# Editing a minibinder against a Mucispirillum HPt domain-containing protein

The target was an HPt domain-containing protein from Mucispirillum, possibly just one domain of it.

Target sequence: MKVDMETLAKSTGISNIEQLKGFVNDFFTICSKDLARIPQVIEKGDNEALIRHSHNIYGAAYRLRLEDIKQAAACLVRAANNMETEKYDKLYDELAEVFTTSSLDYKETA

Starting binder: MREELKKAAREFLELYEKLRREGKKFLEDMQELVEYAVEIARNVLNGDDEDDEEDALVRIRVMKKFLEFKA

Every structure and binding outcome here was predicted by computer, and none was measured.

## 1. R59H

With R59H, in the binder's third helix, computed binding went down. The edit replaced a long, positively charged side chain with a shorter, mostly neutral ring. Neither version of the binder could be placed reliably on the target, so the drop could not be traced to a contact. The starting design remained the parent, the sequence on which the next edit was made.

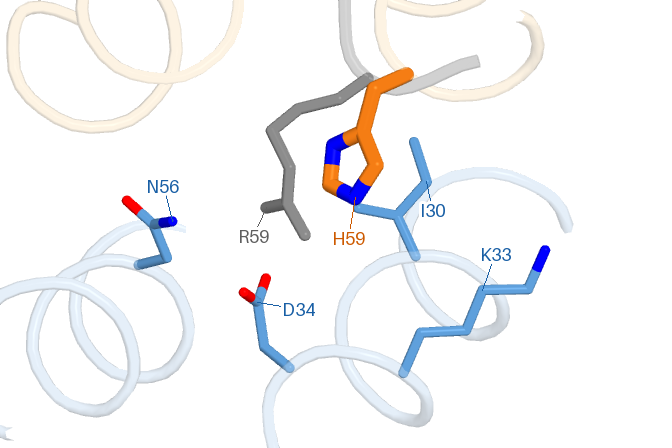
R59H with target residues I30, K33, D34 and N56, showing the old side chain in gray, the new one in orange and the target's residues in blue. Dashes in these pictures mark polar contacts in a single prediction; the description keeps to bonds found in a majority of the models.

## 2. F69M

F69M, near the end of helix 3, left computed binding about where it was. Methionine kept the position hydrophobic while trading a rigid ring for a flexible chain. The binding mode was uncertain both before and after, so this said little about what the target preferred there. The edit was not kept.

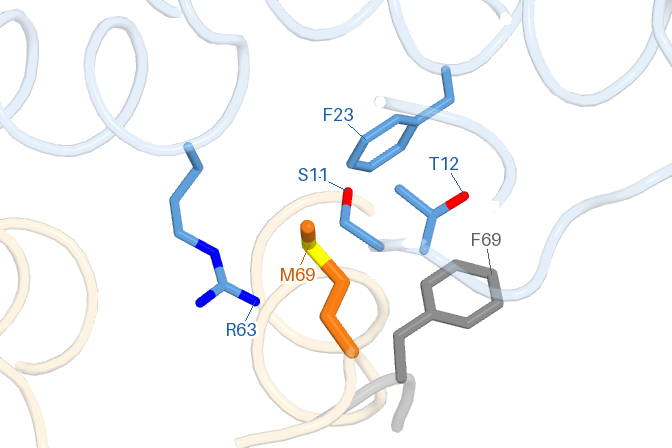
F69M with target S11, T12, F23 and R63, the old binder superimposed on the new pose.

## 3. L27P

Computed binding went up with L27P, in the loop leading into helix 2. Whereas the parent had no dependable placement, this variant took up a defined pose, with P27 resting against target R63.

Proline restricts the backbone and often sits well just ahead of a helix. It may therefore have helped by organizing the loop as well as by touching the target, though the two effects could not be separated. This variant became the parent.

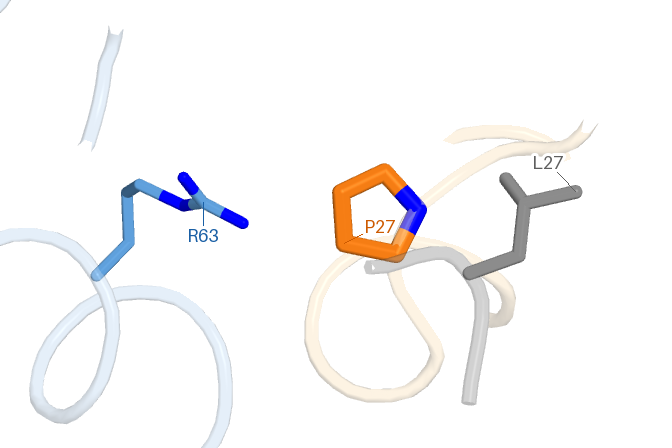
L27P shown beside target R63.

## 4. F69I

F69I made no appreciable difference to computed binding. In the parent, F69 at the end of helix 3 lay against target I14. Isoleucine kept that contact and also reached target T12 and F23. Touching more residues brought no advantage, perhaps because the branched side chain only redistributed the hydrophobic contact that the ring had supplied. The parent kept F69.

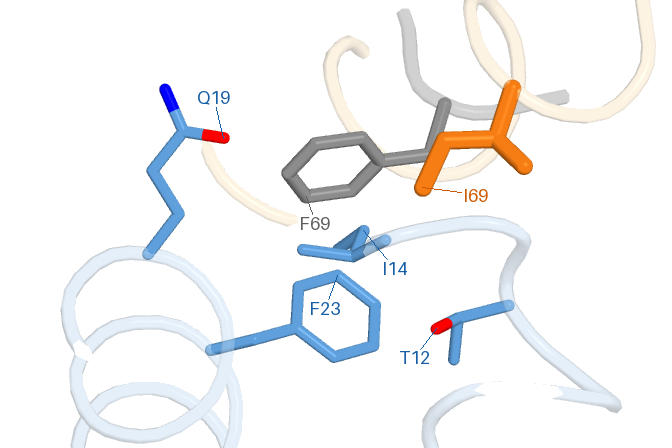
F69I among target T12, I14, Q19 and F23.

## 5. D55N

The helix 3 edit D55N sent computed binding down. Binder D55 had packed against target K33 and formed a salt bridge with target R37, and with asparagine the binder no longer had a reliable pose.

Asparagine is almost the same size as aspartate but has no charge. A reasonable inference is that the negative charge suited these two basic neighbors. The edit was discarded.

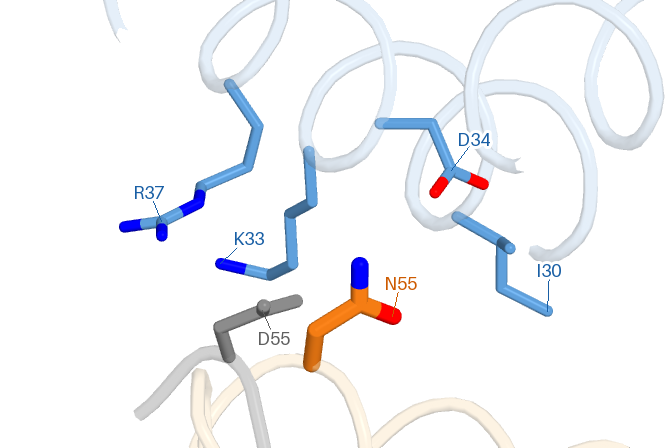
D55N with target I30, K33, D34 and R37.

## 6. V62P and F69V

Combining V62P and F69V, both in helix 3, drove computed binding far down. Binder V62 had nestled against target D26, F27 and I30, while binder F69 had touched target I14. The variant could not be positioned with any confidence.

Proline within a helix removes a backbone hydrogen bond and tends to introduce a kink, which made V62P the likelier culprit. However, F69V also removed hydrophobic bulk, and neither edit was tested alone. Both were dropped.

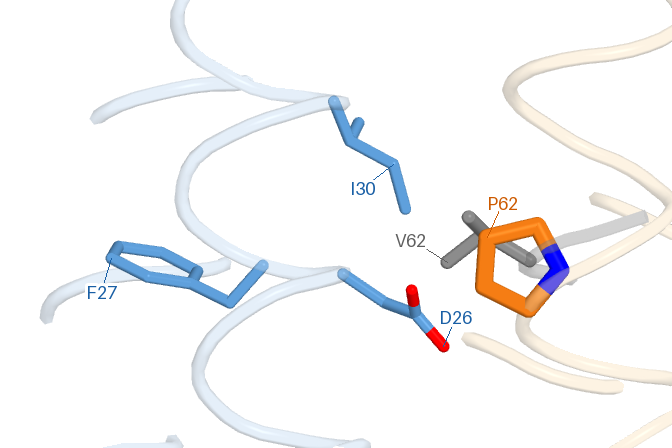
V62P facing target D26, F27 and I30.

## 7. E39Q and D52F

Computed binding fell when E39Q in helix 2 was paired with D52F in the loop before helix 3. Binder E39 had formed a salt bridge with target R52, whereas Q39 found no lasting partner. Binder D52 had only grazed target K33 and R37, and F52 packed against target R37 and H53.

The pose also moved. Binder Y36 gained contact with target N56 but lost its hydrogen bond to target R37. Binder E32 lost its salt bridge to target R52, and binder L33 stopped packing against target N56. Removing two acids beside a basic surface plausibly cost more than the new ring returned, but the blame could not be divided between the edits. Neither was kept.

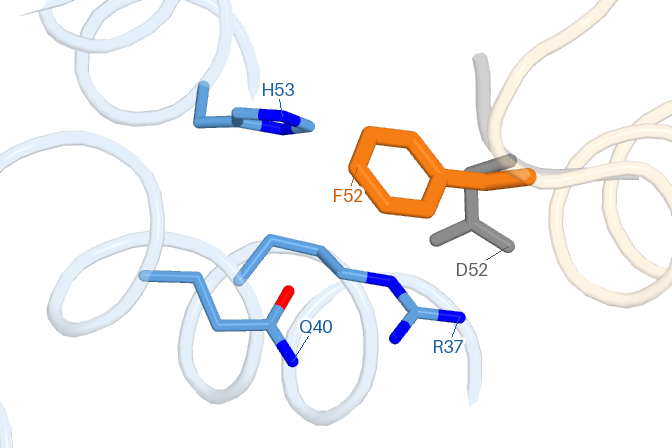
D52F with target R37, Q40 and H53, the old binder overlaid on the new pose.

## 8. E32G

E32G, in helix 2, raised computed binding. The glutamate had made a salt bridge with target R52, while the glycine merely brushed target N56.

These contacts did not explain the gain, since a salt bridge was lost and glycine usually destabilizes a helix. Removing the side chain might have let the helix settle more comfortably against the target, but that is conjecture. E32G joined L27P in the parent.

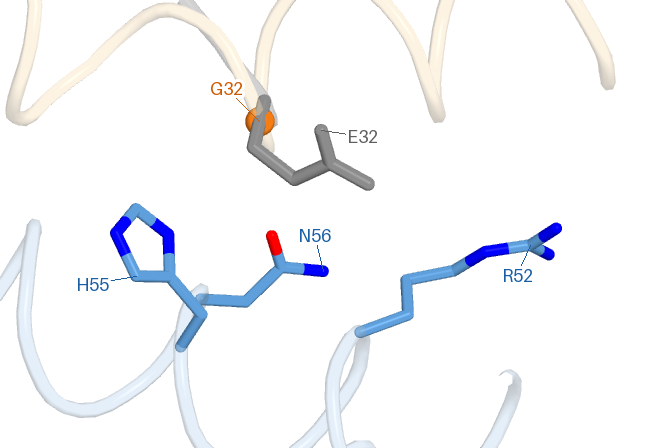
E32G near target R52, H55 and N56.

## 9. G47D

Computed binding held steady with G47D, in the loop between helices 2 and 3. Neither residue made a persistent contact with the target, consistent with a position outside the interface. Elsewhere, binder K70 came close to the likewise positive target R63, without an evident net penalty. The parent stayed as it was.

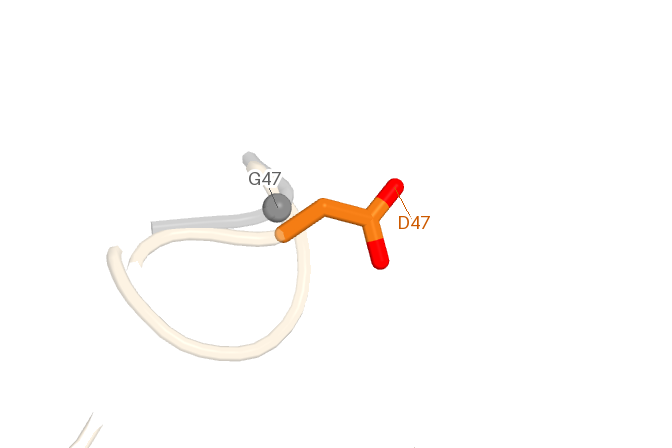
G47D, with no target residue near enough to be shown.

## 10. L33M

The helix 2 variant L33M came out about level with the parent in computed binding. Binder L33 had packed against target N56 and A60 and made a backbone hydrogen bond to that asparagine. Methionine preserved all of this and extended to target I30.

Meanwhile, binder R59 lost its hydrogen bond to the backbone of target I30, and binder K70 approached target R63. The changes may have offset one another, or each may have mattered little. Leucine was retained.

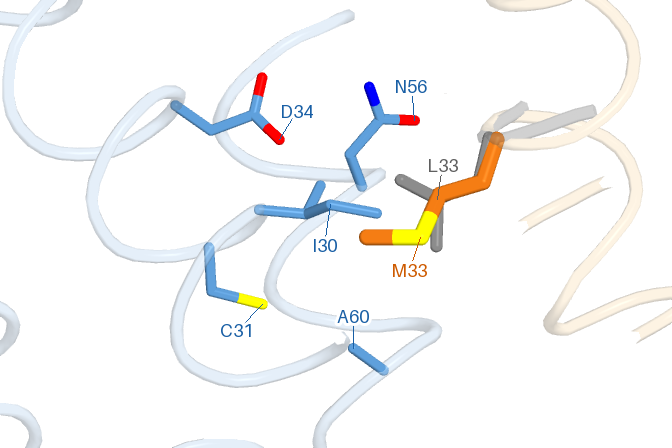
L33M with target I30, C31, D34, N56 and A60.

## 11. R59M

R59M in helix 3 brought computed binding down sharply. The arginine had packed against target I30, donated a hydrogen bond to that residue's backbone and formed a salt bridge with target D34, despite lying near the positive target R37. With methionine, no trustworthy pose remained.

Methionine can mimic arginine's hydrocarbon stem but not its charged tip. Together with the earlier drop for histidine, this suggested that the site needed both reach and positive charge. R59 stayed.

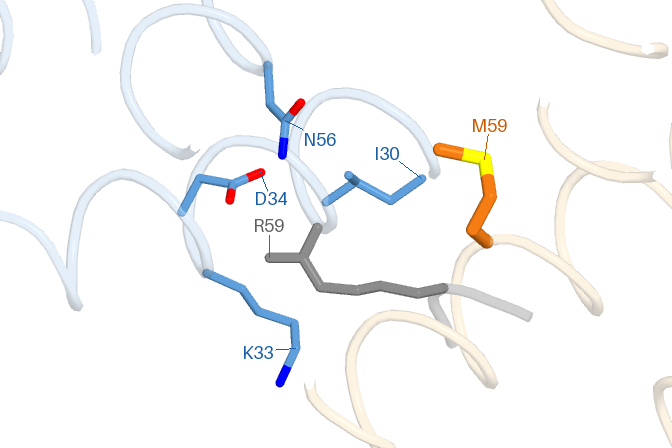
R59M alongside target I30, K33, D34 and N56.

## 12. D51H

Little happened to computed binding with D51H, in the loop before helix 3. Binder D51 had formed a salt bridge with target R37, and histidine made no consistent contact. Also lost were the salt bridge from binder D52 to target K33 and the hydrogen bond from binder R59 to the backbone of target I30.

These interactions appeared dispensable, perhaps because exposed polar contacts compete with water and often contribute little. The edit was not carried forward.

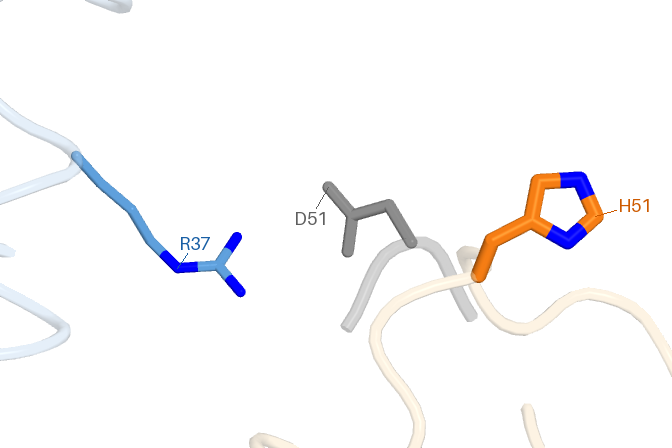
D51H shown with target R37.

## 13. V62F

A large fall in computed binding followed V62F in helix 3. Valine had fitted against target D26, F27 and I30, whereas the phenylalanine variant had no well-defined placement.

The ring was probably too large for a closely packed spot. Proline at this position had also accompanied a large loss, so the site seemed to call for a compact side chain on an intact helix. The parent kept V62.

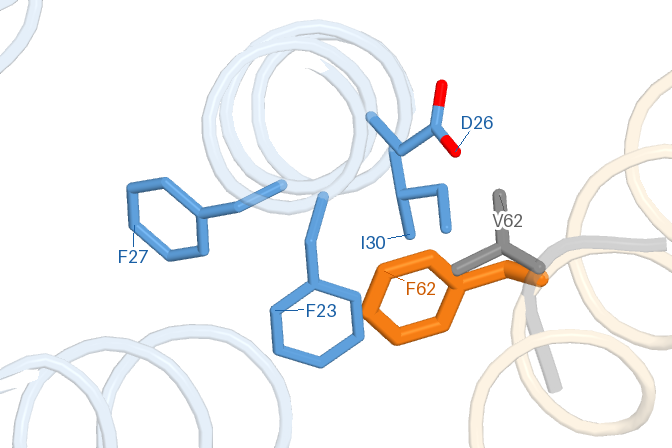
V62F with target F23, D26, F27 and I30.

## 14. V58L

With V58L, one turn earlier in helix 3, computed binding went up. Valine had scarcely reached target T29 and I30. Leucine packed against both, and against target D26 too, although binder P27 lost its contact with target R63.

The longer side chain apparently filled space that valine had left open, and leucine's greater preference for helices may also have helped. V58L was added to the parent.

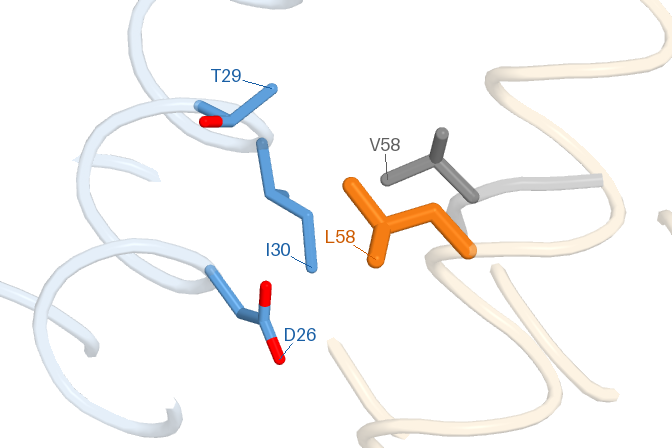
V58L next to target D26, T29 and I30.

## 15. F66Y

F66Y, further along helix 3, lowered computed binding. Both rings packed against target F23, but in the variant binder L58 lost contact with target D26, and binder M63 with target F27.

Tyrosine's extra hydroxyl needs room and is costly to bury without a partner. Accommodating it may have eased the helix away from its other contacts. The edit was rejected.

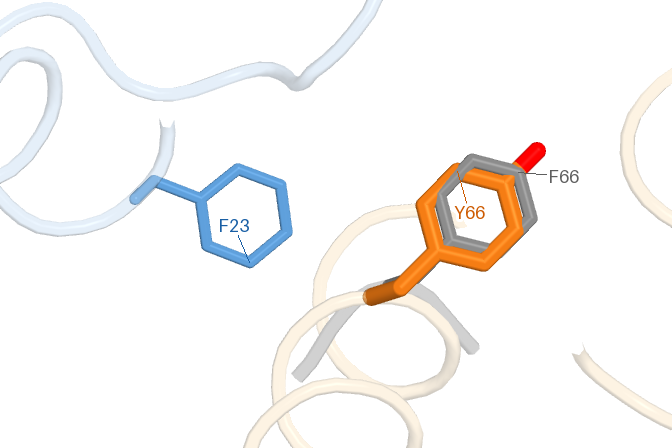
F66Y beside target F23.

## 16. D29A and K70L

Together, D29A in helix 2 and K70L at the end of helix 3 moved computed binding up. Binder D29 had touched target Y62 and formed a salt bridge with target R63. Alanine gave up the bridge and lay against target Y58 and Y62. Binder K70 had hydrogen-bonded to the backbone of target S11 while sitting near the like charge of target R63, and leucine made no stable contact.

Binder P27 gained packing against target Y62, as did binder M30 against target G59 and Y62. Contacts from binder Y36 to target H53 and from binder F69 to target I14 disappeared. Closer nonpolar packing around the tyrosines, relief of charge repulsion, or both could have accounted for the gain. Neither edit was tried separately, and both entered the parent.

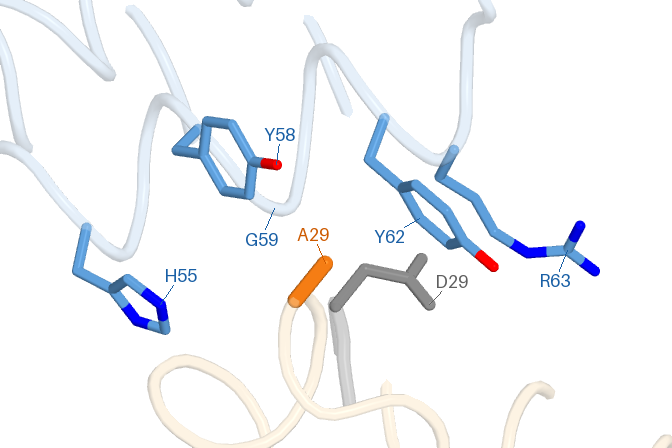
D29A with target H55, Y58, G59, Y62 and R63.

## 17. F69L

Computed binding went down with F69L, near the end of helix 3. Phenylalanine and leucine both packed against target T12, so the contacts offered no explanation. Methionine and isoleucine had been neutral here in earlier parents, which argued against a general need for an aromatic ring. Side-chain shape or the altered surroundings may have mattered. F69 was retained.

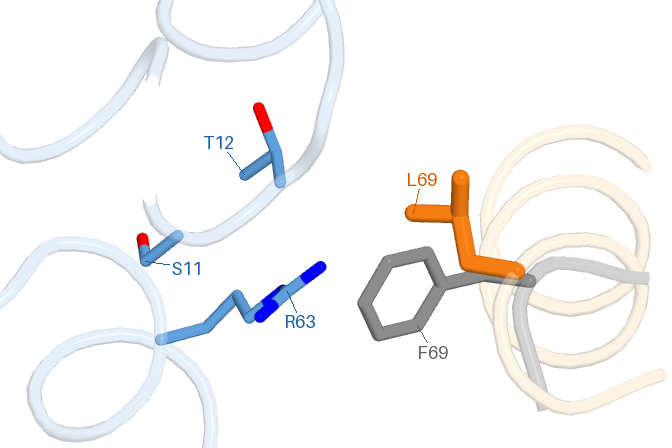
F69L near target S11, T12 and R63.

## 18. E39D

The helix 2 edit E39D took computed binding up. Aspartate preserved the salt bridge that glutamate had made with target R52, and binder Y36 regained its packing against target H53.

Holding the same charge on a shorter side chain may have let this part of the helix sit closer to the target. The earlier E39Q variant had lost the bridge and fared worse, which fitted a role for the charge, although it carried a second edit. E39D was kept.

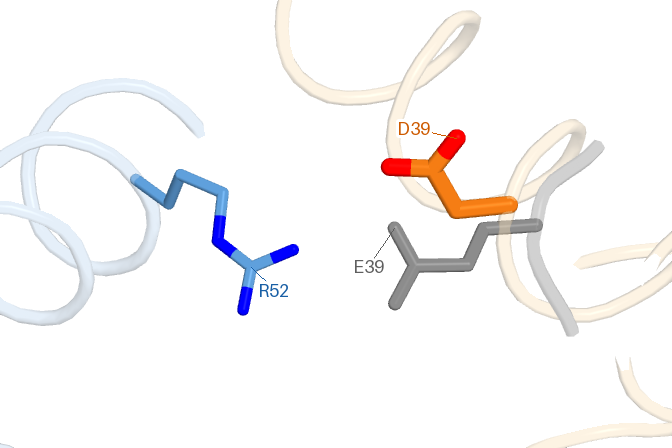
E39D shown with target R52.

## The resulting design

The best design was variant 18, which carried L27P, D29A, E32G, E39D, V58L and K70L. Its computed binding was far above that of the start, and its interface was predicted with confidence.

Final binder: MREELKKAAREFLELYEKLRREGKKFPEAMQGLVEYAVDIARNVLNGDDEDDEEDALLRIRVMKKFLEFLA

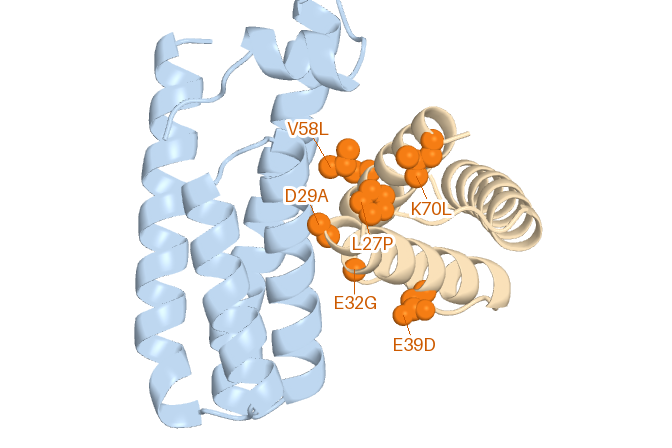
The whole final complex, with the target in pale blue, the binder in pale orange and the side chains that differ from the start as orange spheres.

## What this target wanted from a binder

Along binder helix 3, the predictions favored hydrophobic side chains sized to the surface around target F27 and I30. That meant leucine at 58 and a compact valine at 62, supported by M63, with phenylalanines retained at 66 and 69. Two binder charges also appeared important: arginine at 59, paired with target D34, and aspartate at 55, beside target K33.

On the helix 2 side, they favored proline at binder position 27 and nonpolar A29 and M30 against the patch formed by target Y58, G59 and Y62. The evidence for A29 came only together with removal of the lysine at 70. Glycine did better than glutamate at 32, and either leucine or methionine served at 33, against target N56 and A60. Binder Y36 covered target R52, H53 and N56, while a short acid at 39 suited target R52.

The predictions argued against removing the charge at binder position 55 or 59, placing a bulky ring or probably a proline at 62, and adding a hydroxyl at 66. The loop edits at 47 and 51 made little difference. Salt bridges varied widely in apparent value, and extra contacts alone did not guarantee better computed binding.